The target is the ribonuclease P protein component from Syntrophomonadaceae.

Target sequence: MLNRMFRISKSKDYQHTYRNGLKIPGKYLIAYISANGMGKNRFGVVASKKVGNAVKRNKAKRRLRAIARESQGKLSQGHDIVMIARQSMVGADYNRIEKDFYTVMKKARLC

Starting nanobody, numbered sequentially along the chain: QVQLVESGGGSVQAGGSLRLSCAASGRTFSIDAMAWFRQAPGKERENVAVILLSDGKTYYAESVKGRFTISRDNAKNTVYLQMNSLKPEDTAVYYCAADEEEFDLRYGGNNADYWGQGTQVTVSS

The predicted pose of the binder on its target:
Amino acid sequence: MLNRMFRISKSKDYQHTYRNGLKIPGKYLIAYISANGMGKNRFGVVASKKVGNAVKRNKAKRRLRAIARESQGKLSQGHDIVMIARQSMVGADYNRIEKDFYTVMKKARLC
Amino acid sequence: QVQLVESGGGSVQAGGSLRLSCAASGRTFSIDAMAWFRQAPGKERENVAVILLSDGKTYYAESVKGRFTISRDNAKNTVYLQMNSLKPEDTAVYYCAADEEEFDLRYGGNNADYWGQGTQVTVSS
Repeated sequence: MLNRMFRISKSKDYQHTYRNGLKIPGKYLIAYISANGMGKNRFGVVASKKVGNAVKRNKAKRRLRAIARESQGKLSQGHDIVMIARQSMVGADYNRIEKDFYTVMKKARLC
Repeated sequence: QVQLVESGGGSVQAGGSLRLSCAASGRTFSIDAMAWFRQAPGKERENVAVILLSDGKTYYAESVKGRFTISRDNAKNTVYLQMNSLKPEDTAVYYCAADEEEFDLRYGGNNADYWGQGTQVTVSS
């Protein structure tokens, strides 16, 4: 799960991304994207309170992390990417969420 | 979808107080956070105060802590900014902002979903 994915772990790095990043809302997720100067992408994943209880929020986060992990060879590098799972993810098909992710990444010019 | 209208701006001498109001209308049930921002001439817009509508938690910029208080009425359609001990440095256009997700505003972000037109606050020495 965590072996190939780089995580945003510090609160200040989330704050920087929200404050300075490009906000791109999708159907199932919202992305904030900012350049990080590291030559690699890092991902932060959070779930909207509207997703539901802790079990539902953790499931939504796990699905976004899986999509981010699968994306490693397909995106331009050097960005911090914070993703918020939206309520619409509840009950949604994984492939549709994945397509939405790539639509959002394309709008951000990462692919 | 959501409209925000600020009021209560004006001129005041240093040390004085003002109370700003922000009335929200439209699809307000989807809003999770509201905030006040300000922009002084030649400066970037800055997050001043935030209130989370789910639990009422508040956050403040260091420059205004202890002087400004964000609050809301029981109807949840109006938020206020009580500004005490005003300084000339507080002179700015003040904007109300609202977001459907709390994460941007809670962490000092600038990309709220909805913005008001702004109200001028001028503090003279």

All structures and binding effects here come from computation, not measurement.

Round 1 tries S54Q+E100R+E101Q, which on this prediction would make binding far weaker. In the starting binder, Ser54 in CDR2 hydrogen-bonds to target Lys49. In CDR3, Glu100 has a backbone hydrogen bond to target Lys50, and Glu101 rests against target Ser48 and hydrogen-bonds to it. The variant cannot be placed on the target with confidence. Removing acids and adding an arginine beside these lysines may create repulsion, though no single swap can be blamed. The starting sequence remains the working design.

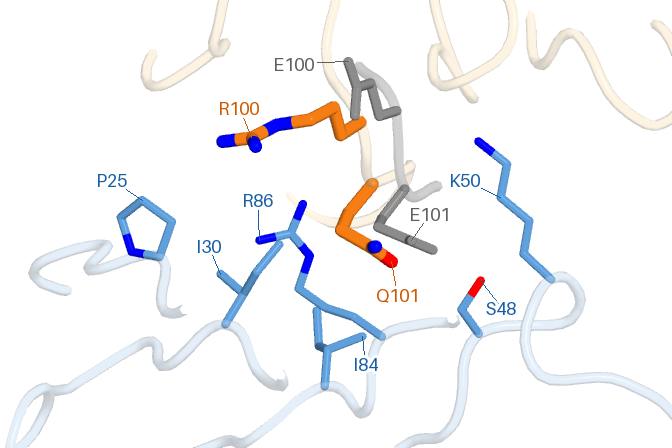
E101Q and E100R near target Ser48, Lys50 and Arg86, with old side chains in gray, new ones in orange and target residues in blue. These views use one predicted model apiece and draw its polar contacts as dashes; the text follows the consensus of the predictions, so the two can differ.

In round 2, S54N+D99P strongly disfavors predicted binding. The swaps alter the serine that bonds to target Lys49 and remove binder Asp99, which forms a salt bridge with target Lys23. No reliable pose emerges. Proline cannot supply that charge and may distort the base of CDR3, but its effect is not separated from that of S54N. Neither swap is kept.

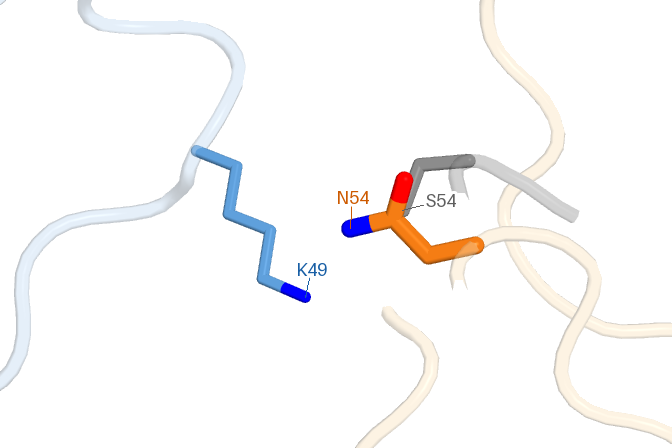
S54N beside target Lys49.

Round 3 gives the binder F103T, a far weaker predicted hit than the working design. Phe103 in CDR3 nestles against target Tyr18, Val46, Ala47 and Ile84, a largely hydrophobic patch. With threonine, the binder's placement becomes uncertain. This shorter, more polar side chain probably cannot cover the surface that the ring does. Phe103 stays.

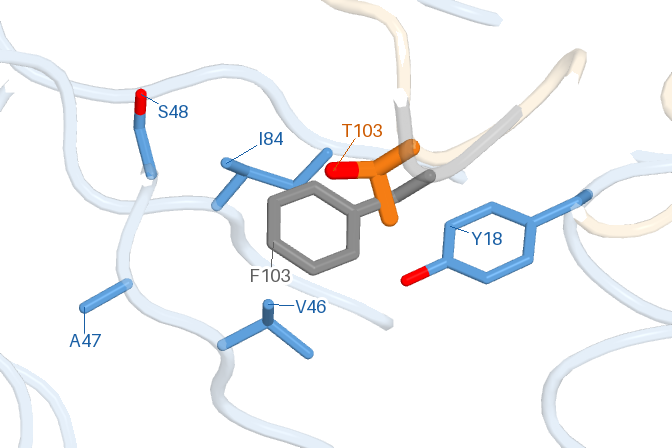
F103T among target Tyr18, Val46, Ala47 and Ile84.

Following D32P+N110I in round 4, modelled binding is sharply reduced. Binder Asp32 in CDR1 only grazes target Lys50, and Asn110 in CDR3 lies at the fringe of target Tyr18 and Arg19. Such light contacts do not explain why the variant lacks a dependable pose, although a change in loop shape is possible. The working design is unchanged.

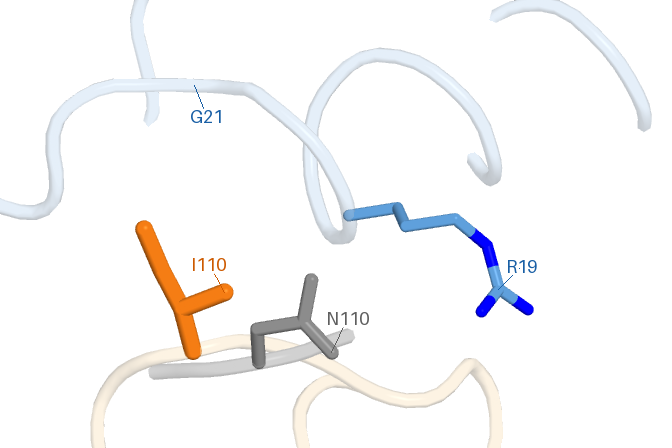
N110I near target Arg19 and Gly21.

Round 5 tests E101N, and benchmarked against the working design, the variant ranks higher for predicted binding. Where binder Glu101 engaged target Ser48, the shorter, neutral Asn101 hydrogen-bonds to target Tyr32, and the pose shifts. Binder Asp104 now lies against target Lys23 and forms a salt bridge with it. The backbone hydrogen bonds of binder Ser30 and Glu100 to target Lys50 give way to one from Phe29, and binder Ser54 lets go of target Lys49. The benefit plausibly comes from this wider reseating as well as from the new amide. E101N enters the working design.

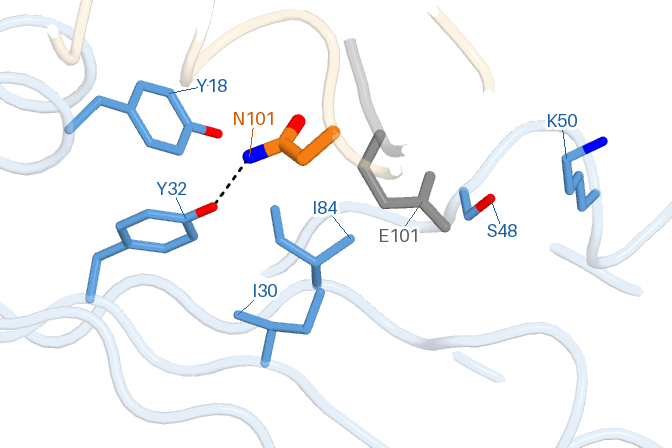
E101N with target Tyr32, Ser48, Lys50 and Ile84.

Round 6 tries Y107S, which by this calculation would make binding far weaker. Tyr107 in CDR3 leans on Gln15 and Tyr18 of a target helix, and the serine variant has no well-defined placement. Serine keeps a hydroxyl but loses the ring, which suggests that this site needs a broad surface to lay against the helix. The swap is dropped.

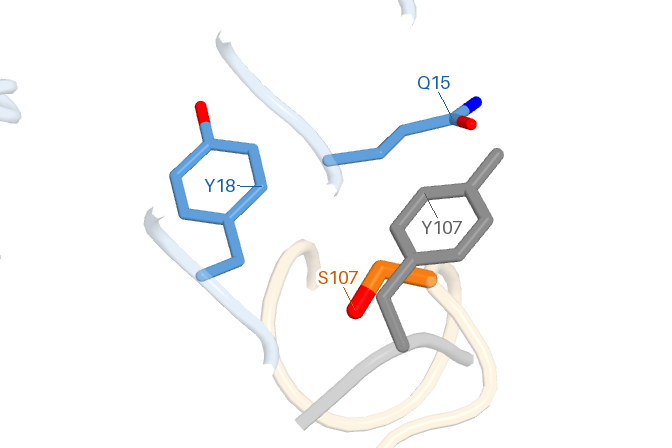
Y107S beside target Gln15 and Tyr18.

In round 7, I31V+N101P heavily disfavors computed binding. Binder Ile31 only brushes target Lys50, whereas Asn101 hydrogen-bonds to target Tyr32. The variant yields no trustworthy complex. Proline lacks the side-chain amide and restricts the backbone, making it the likelier cause, but the pair is not tested separately. Both swaps are set aside.

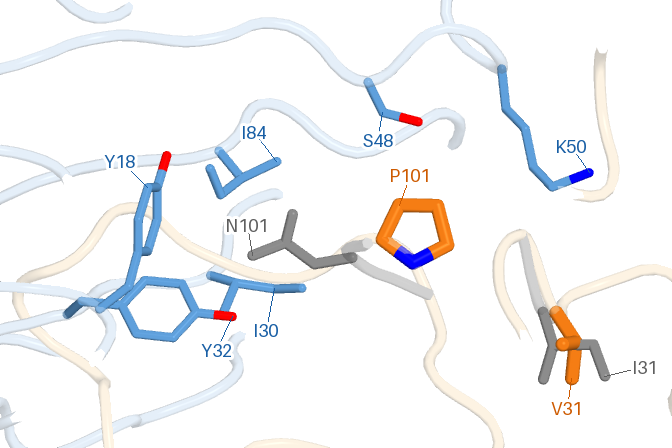
N101P and I31V, laid onto the earlier design's pose, near target Tyr32, Ser48 and Lys50.

Round 8 gives the binder L52N+Y107W, a stronger predicted hit than the working design. Leu52 in CDR2 had no lasting contact with the target, but Asn52 settles against target Lys49, and binder Asp55 now packs against that lysine too. A small polar amide may suit this charged neighborhood better than leucine does. Binder Trp107 covers target Gln15 and Tyr18 as the tyrosine did, consistent with a need for an aromatic ring there. This round alone cannot divide the credit, and both swaps are carried forward.

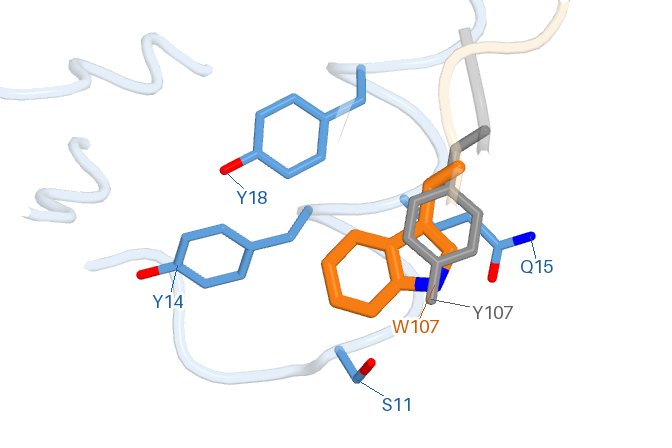
Y107W with target Ser11, Tyr14, Gln15 and Tyr18.

Following S30G+I31L+D55G in round 9, predicted binding is greatly reduced. Binder position 30 stays at the edge of target Lys50, and Leu31 gains a backbone hydrogen bond to that lysine. In CDR2, however, Gly55 gives up the salt bridge and packing that Asp55 had with target Lys49, and Asn52 loses its hold there as well. The release of Lys49 seems to outweigh the new bond, though the glycines could also loosen their loops. None of these swaps is kept.

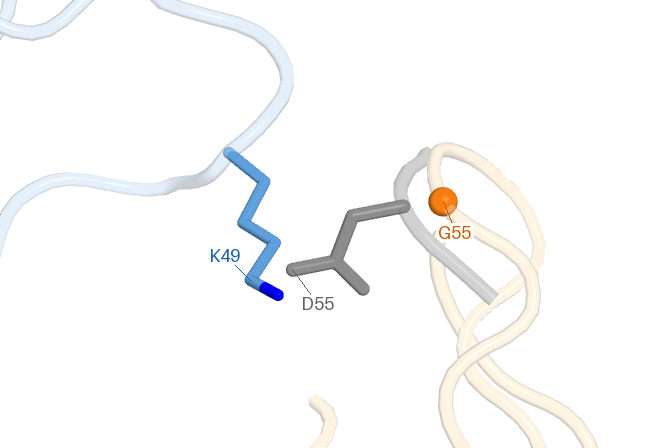
D55G beside target Lys49.

Round 10 tests E102S+F103Y+G108P, and against the working design the variant ranks far lower for computed binding. Beforehand, binder Glu102 forms a salt bridge with target Lys49, Phe103 sits against target Tyr18, and Gly108 skims target Tyr18 and Arg19. Afterward, no pose is convincing. The lost charge, a hydroxyl added at a hydrophobic site and a rigid proline in place of glycine could each contribute. The working design stands.

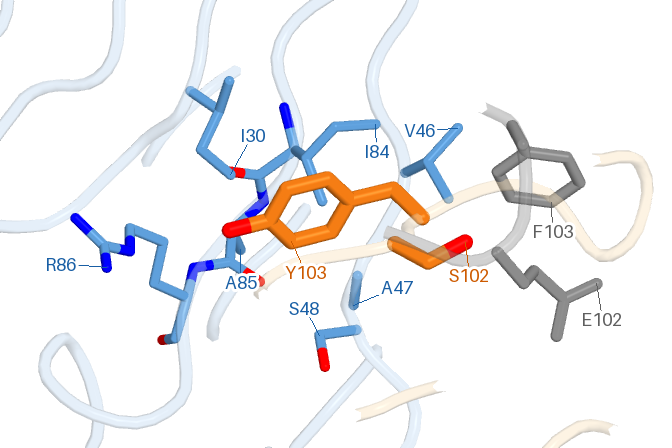
F103Y and E102S, laid onto the earlier design's pose, near target Val46, Ala47, Ser48 and Ile84.

Round 11 tries N52W+F103W+G108L, which on this prediction would weaken binding severely. Every swap adds bulk to the binder: at Asn52 against target Lys49, at Phe103 against target Tyr18, and at Gly108 near target Tyr18 and Arg19. Crowding is a reasonable guess, but without a reliable pose it cannot be traced to any one site. All three are discarded.

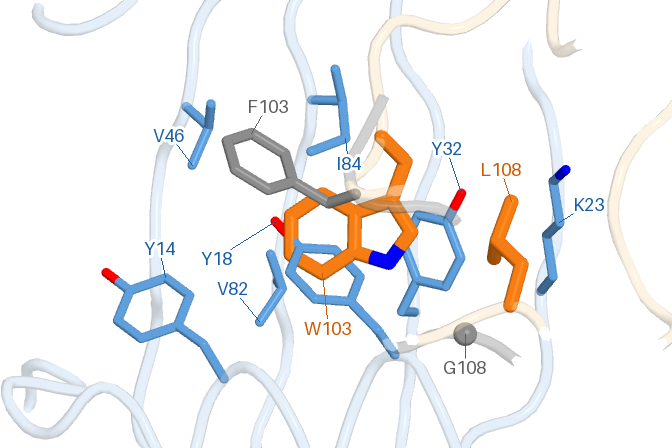
F103W and G108L, laid onto the earlier design's pose, with target Tyr18, Tyr32, Val46 and Ile84.

In round 12, N52L strongly disfavors modelled binding. It replaces the asparagine resting on target Lys49 with the original leucine, and the binder no longer has a clear placement. Because Trp107 is still present, this isolates half of round 8: Asn52 matters in this background, and the tryptophan alone does not appear to account for that gain. The polar amide is probably the better neighbor for the lysine. Asn52 stays.

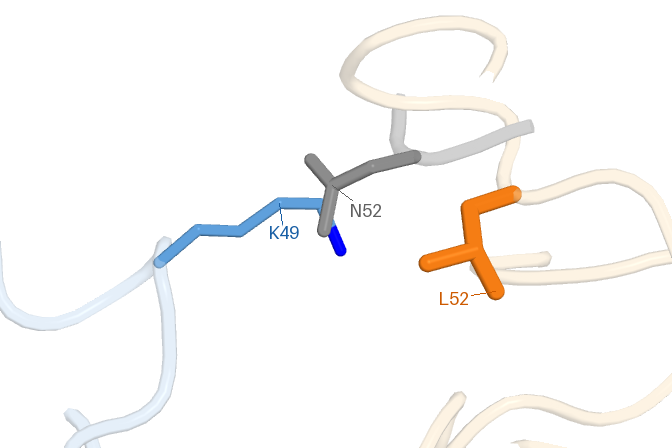
N52L beside target Lys49.

Round 13 gives the binder S30N, a predicted hit comparable to the working design. Ser30 in CDR1 has only glancing contact with target Lys50, and Asn30 reaches target Lys50 and Arg86 just as lightly. This peripheral position seems to accept either small polar residue without gaining a firm interaction. The working design keeps Ser30.

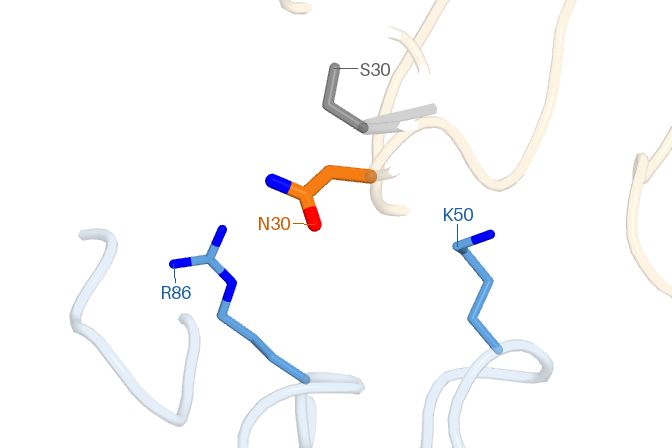
S30N near target Lys50 and Arg86.

Following D113E in round 14, expected binding is much reduced. Asp113 in CDR3 forms a salt bridge with target Lys23, while Glu113 finds no steady partner on the target. Elsewhere, binder Asn52 slips off target Lys49. The charge is unchanged and the side chain is only one methylene longer, so the bridge appears to depend on precise reach and geometry. Asp113 is retained.

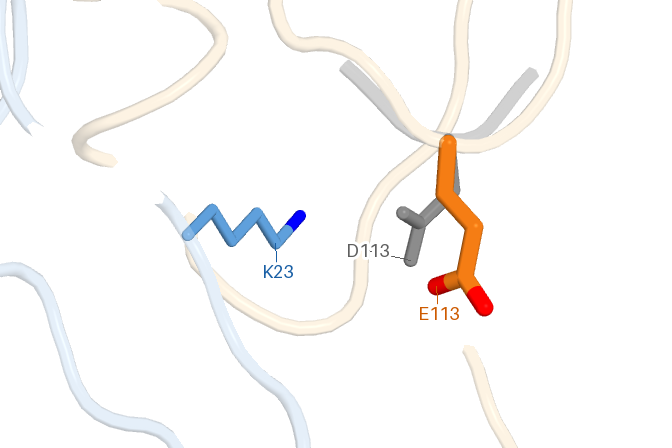
D113E beside target Lys23.

Round 15 tests I31T+E100Y+D104P, and compared with the working design, the variant ranks higher for predicted binding. Binder Thr31, like the isoleucine before it, hardly meets target Lys50. Binder Glu100 had been lying against target Ile30 and forming a salt bridge with target Arg86. Tyr100 gives up that bridge but spreads across target Ile30, Ser48, Lys50, Ile84 and Arg86, and hydrogen-bonds to the backbone of target Gln87.

Binder Pro104 likewise gives up the aspartate's salt bridge to target Lys23 and hydrogen bond to target Tyr32, fitting instead against target Tyr18, Tyr32 and Ile84. Binder Asn101 also loses its bond to Tyr32. Covering this aromatic and aliphatic surface with rings seems to be worth more than the polar contacts surrendered, although no swap is isolated. All three join the working design.

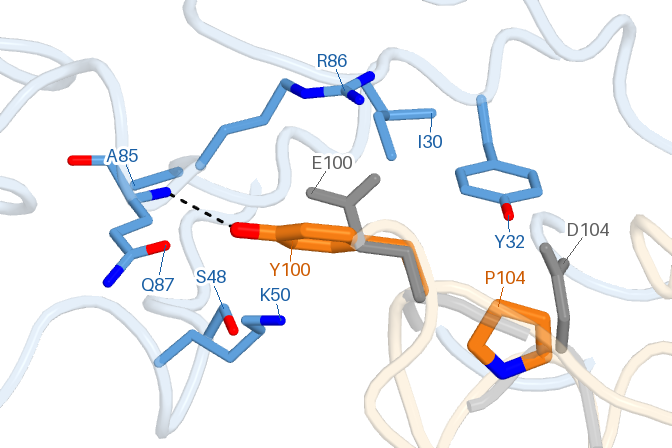
E100Y and D104P with target Ile30, Tyr32, Ser48, Lys50, Arg86 and Gln87.

Round 16 tries S30T+D55Y+G108V, which as modelled would make binding far weaker. Binder Ser30 by now has no persistent target contact, Asp55 packs and pairs its charge with target Lys49, and Gly108 sits just within reach of target Tyr18 and Arg19. The variant's pose is unresolved. Losing the acid at position 55 is a plausible cause, as in round 9, and valine may fit poorly where glycine was. None of the swaps is adopted.

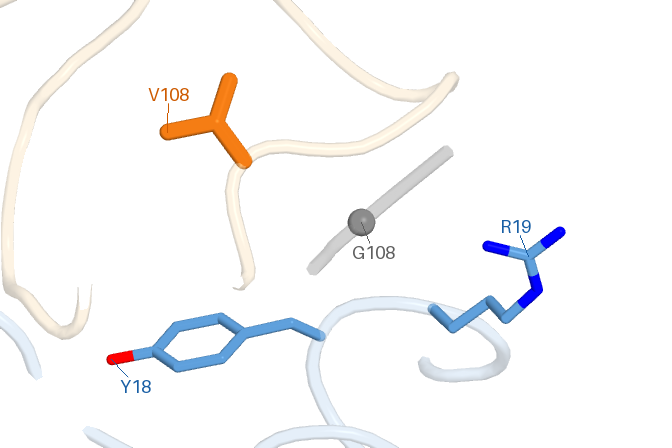
G108V, laid onto the earlier design's pose, near target Tyr18 and Arg19.

The best design overall is the one from round 15, carrying I31T+L52N+E100Y+E101N+D104P+Y107W relative to the start. It ranks far above the starting nanobody for predicted binding, and its interface is modelled with confidence.

Final sequence: QVQLVESGGGSVQAGGSLRLSCAASGRTFSTDAMAWFRQAPGKERENVAVINLSDGKTYYAESVKGRFTISRDNAKNTVYLQMNSLKPEDTAVYYCAADYNEFPLRWGGNNADYWGQGTQVTVSS

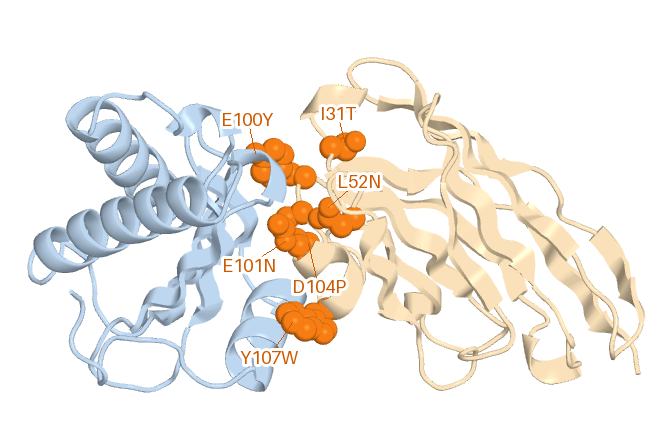
The whole final complex, with the target in pale blue, the binder in pale orange and the side chains that differ from the start as orange spheres.

For this target, the predictions favor a CDR3 that lays rings over the hydrophobic surface around target Tyr18, Ile30, Tyr32, Val46 and Ile84. Binder position 103 does best among those tried as phenylalanine, against target Tyr18 and Val46. Position 107 calls for an aromatic side chain, tyrosine or tryptophan, against target Gln15 and Tyr18. Binder Tyr100 and Pro104, favored as part of a combined change, extend this cover. At position 101, asparagine is preferred to glutamate and ends up against target Ile84.

Around that core, the predictions favor acids and small polar groups facing the target's basic residues. Binder Asp99 and Asp113 pair with target Lys23, while binder Asp55 and Glu102 pair with target Lys49, with Asn52 alongside. Framework Glu44 meets target Arg19, and CDR1 holds target Lys50 through Asp32 and a backbone hydrogen bond from Phe29.

The clearest things to avoid in the binder are small polar residues at 103 or 107, leucine at 52 alongside Trp107, and a longer acid at 113. Combined swaps argue less directly against removing the acids at 55, 99 or 102, placing arginine at 100, enlarging Phe103 or replacing Gly108. Proline appears to depend on its site: it features in poorly ranked variants at 32, 99, 101 and 108, but belongs to the favored design at 104, where its ring has hydrophobic target surface to rest on.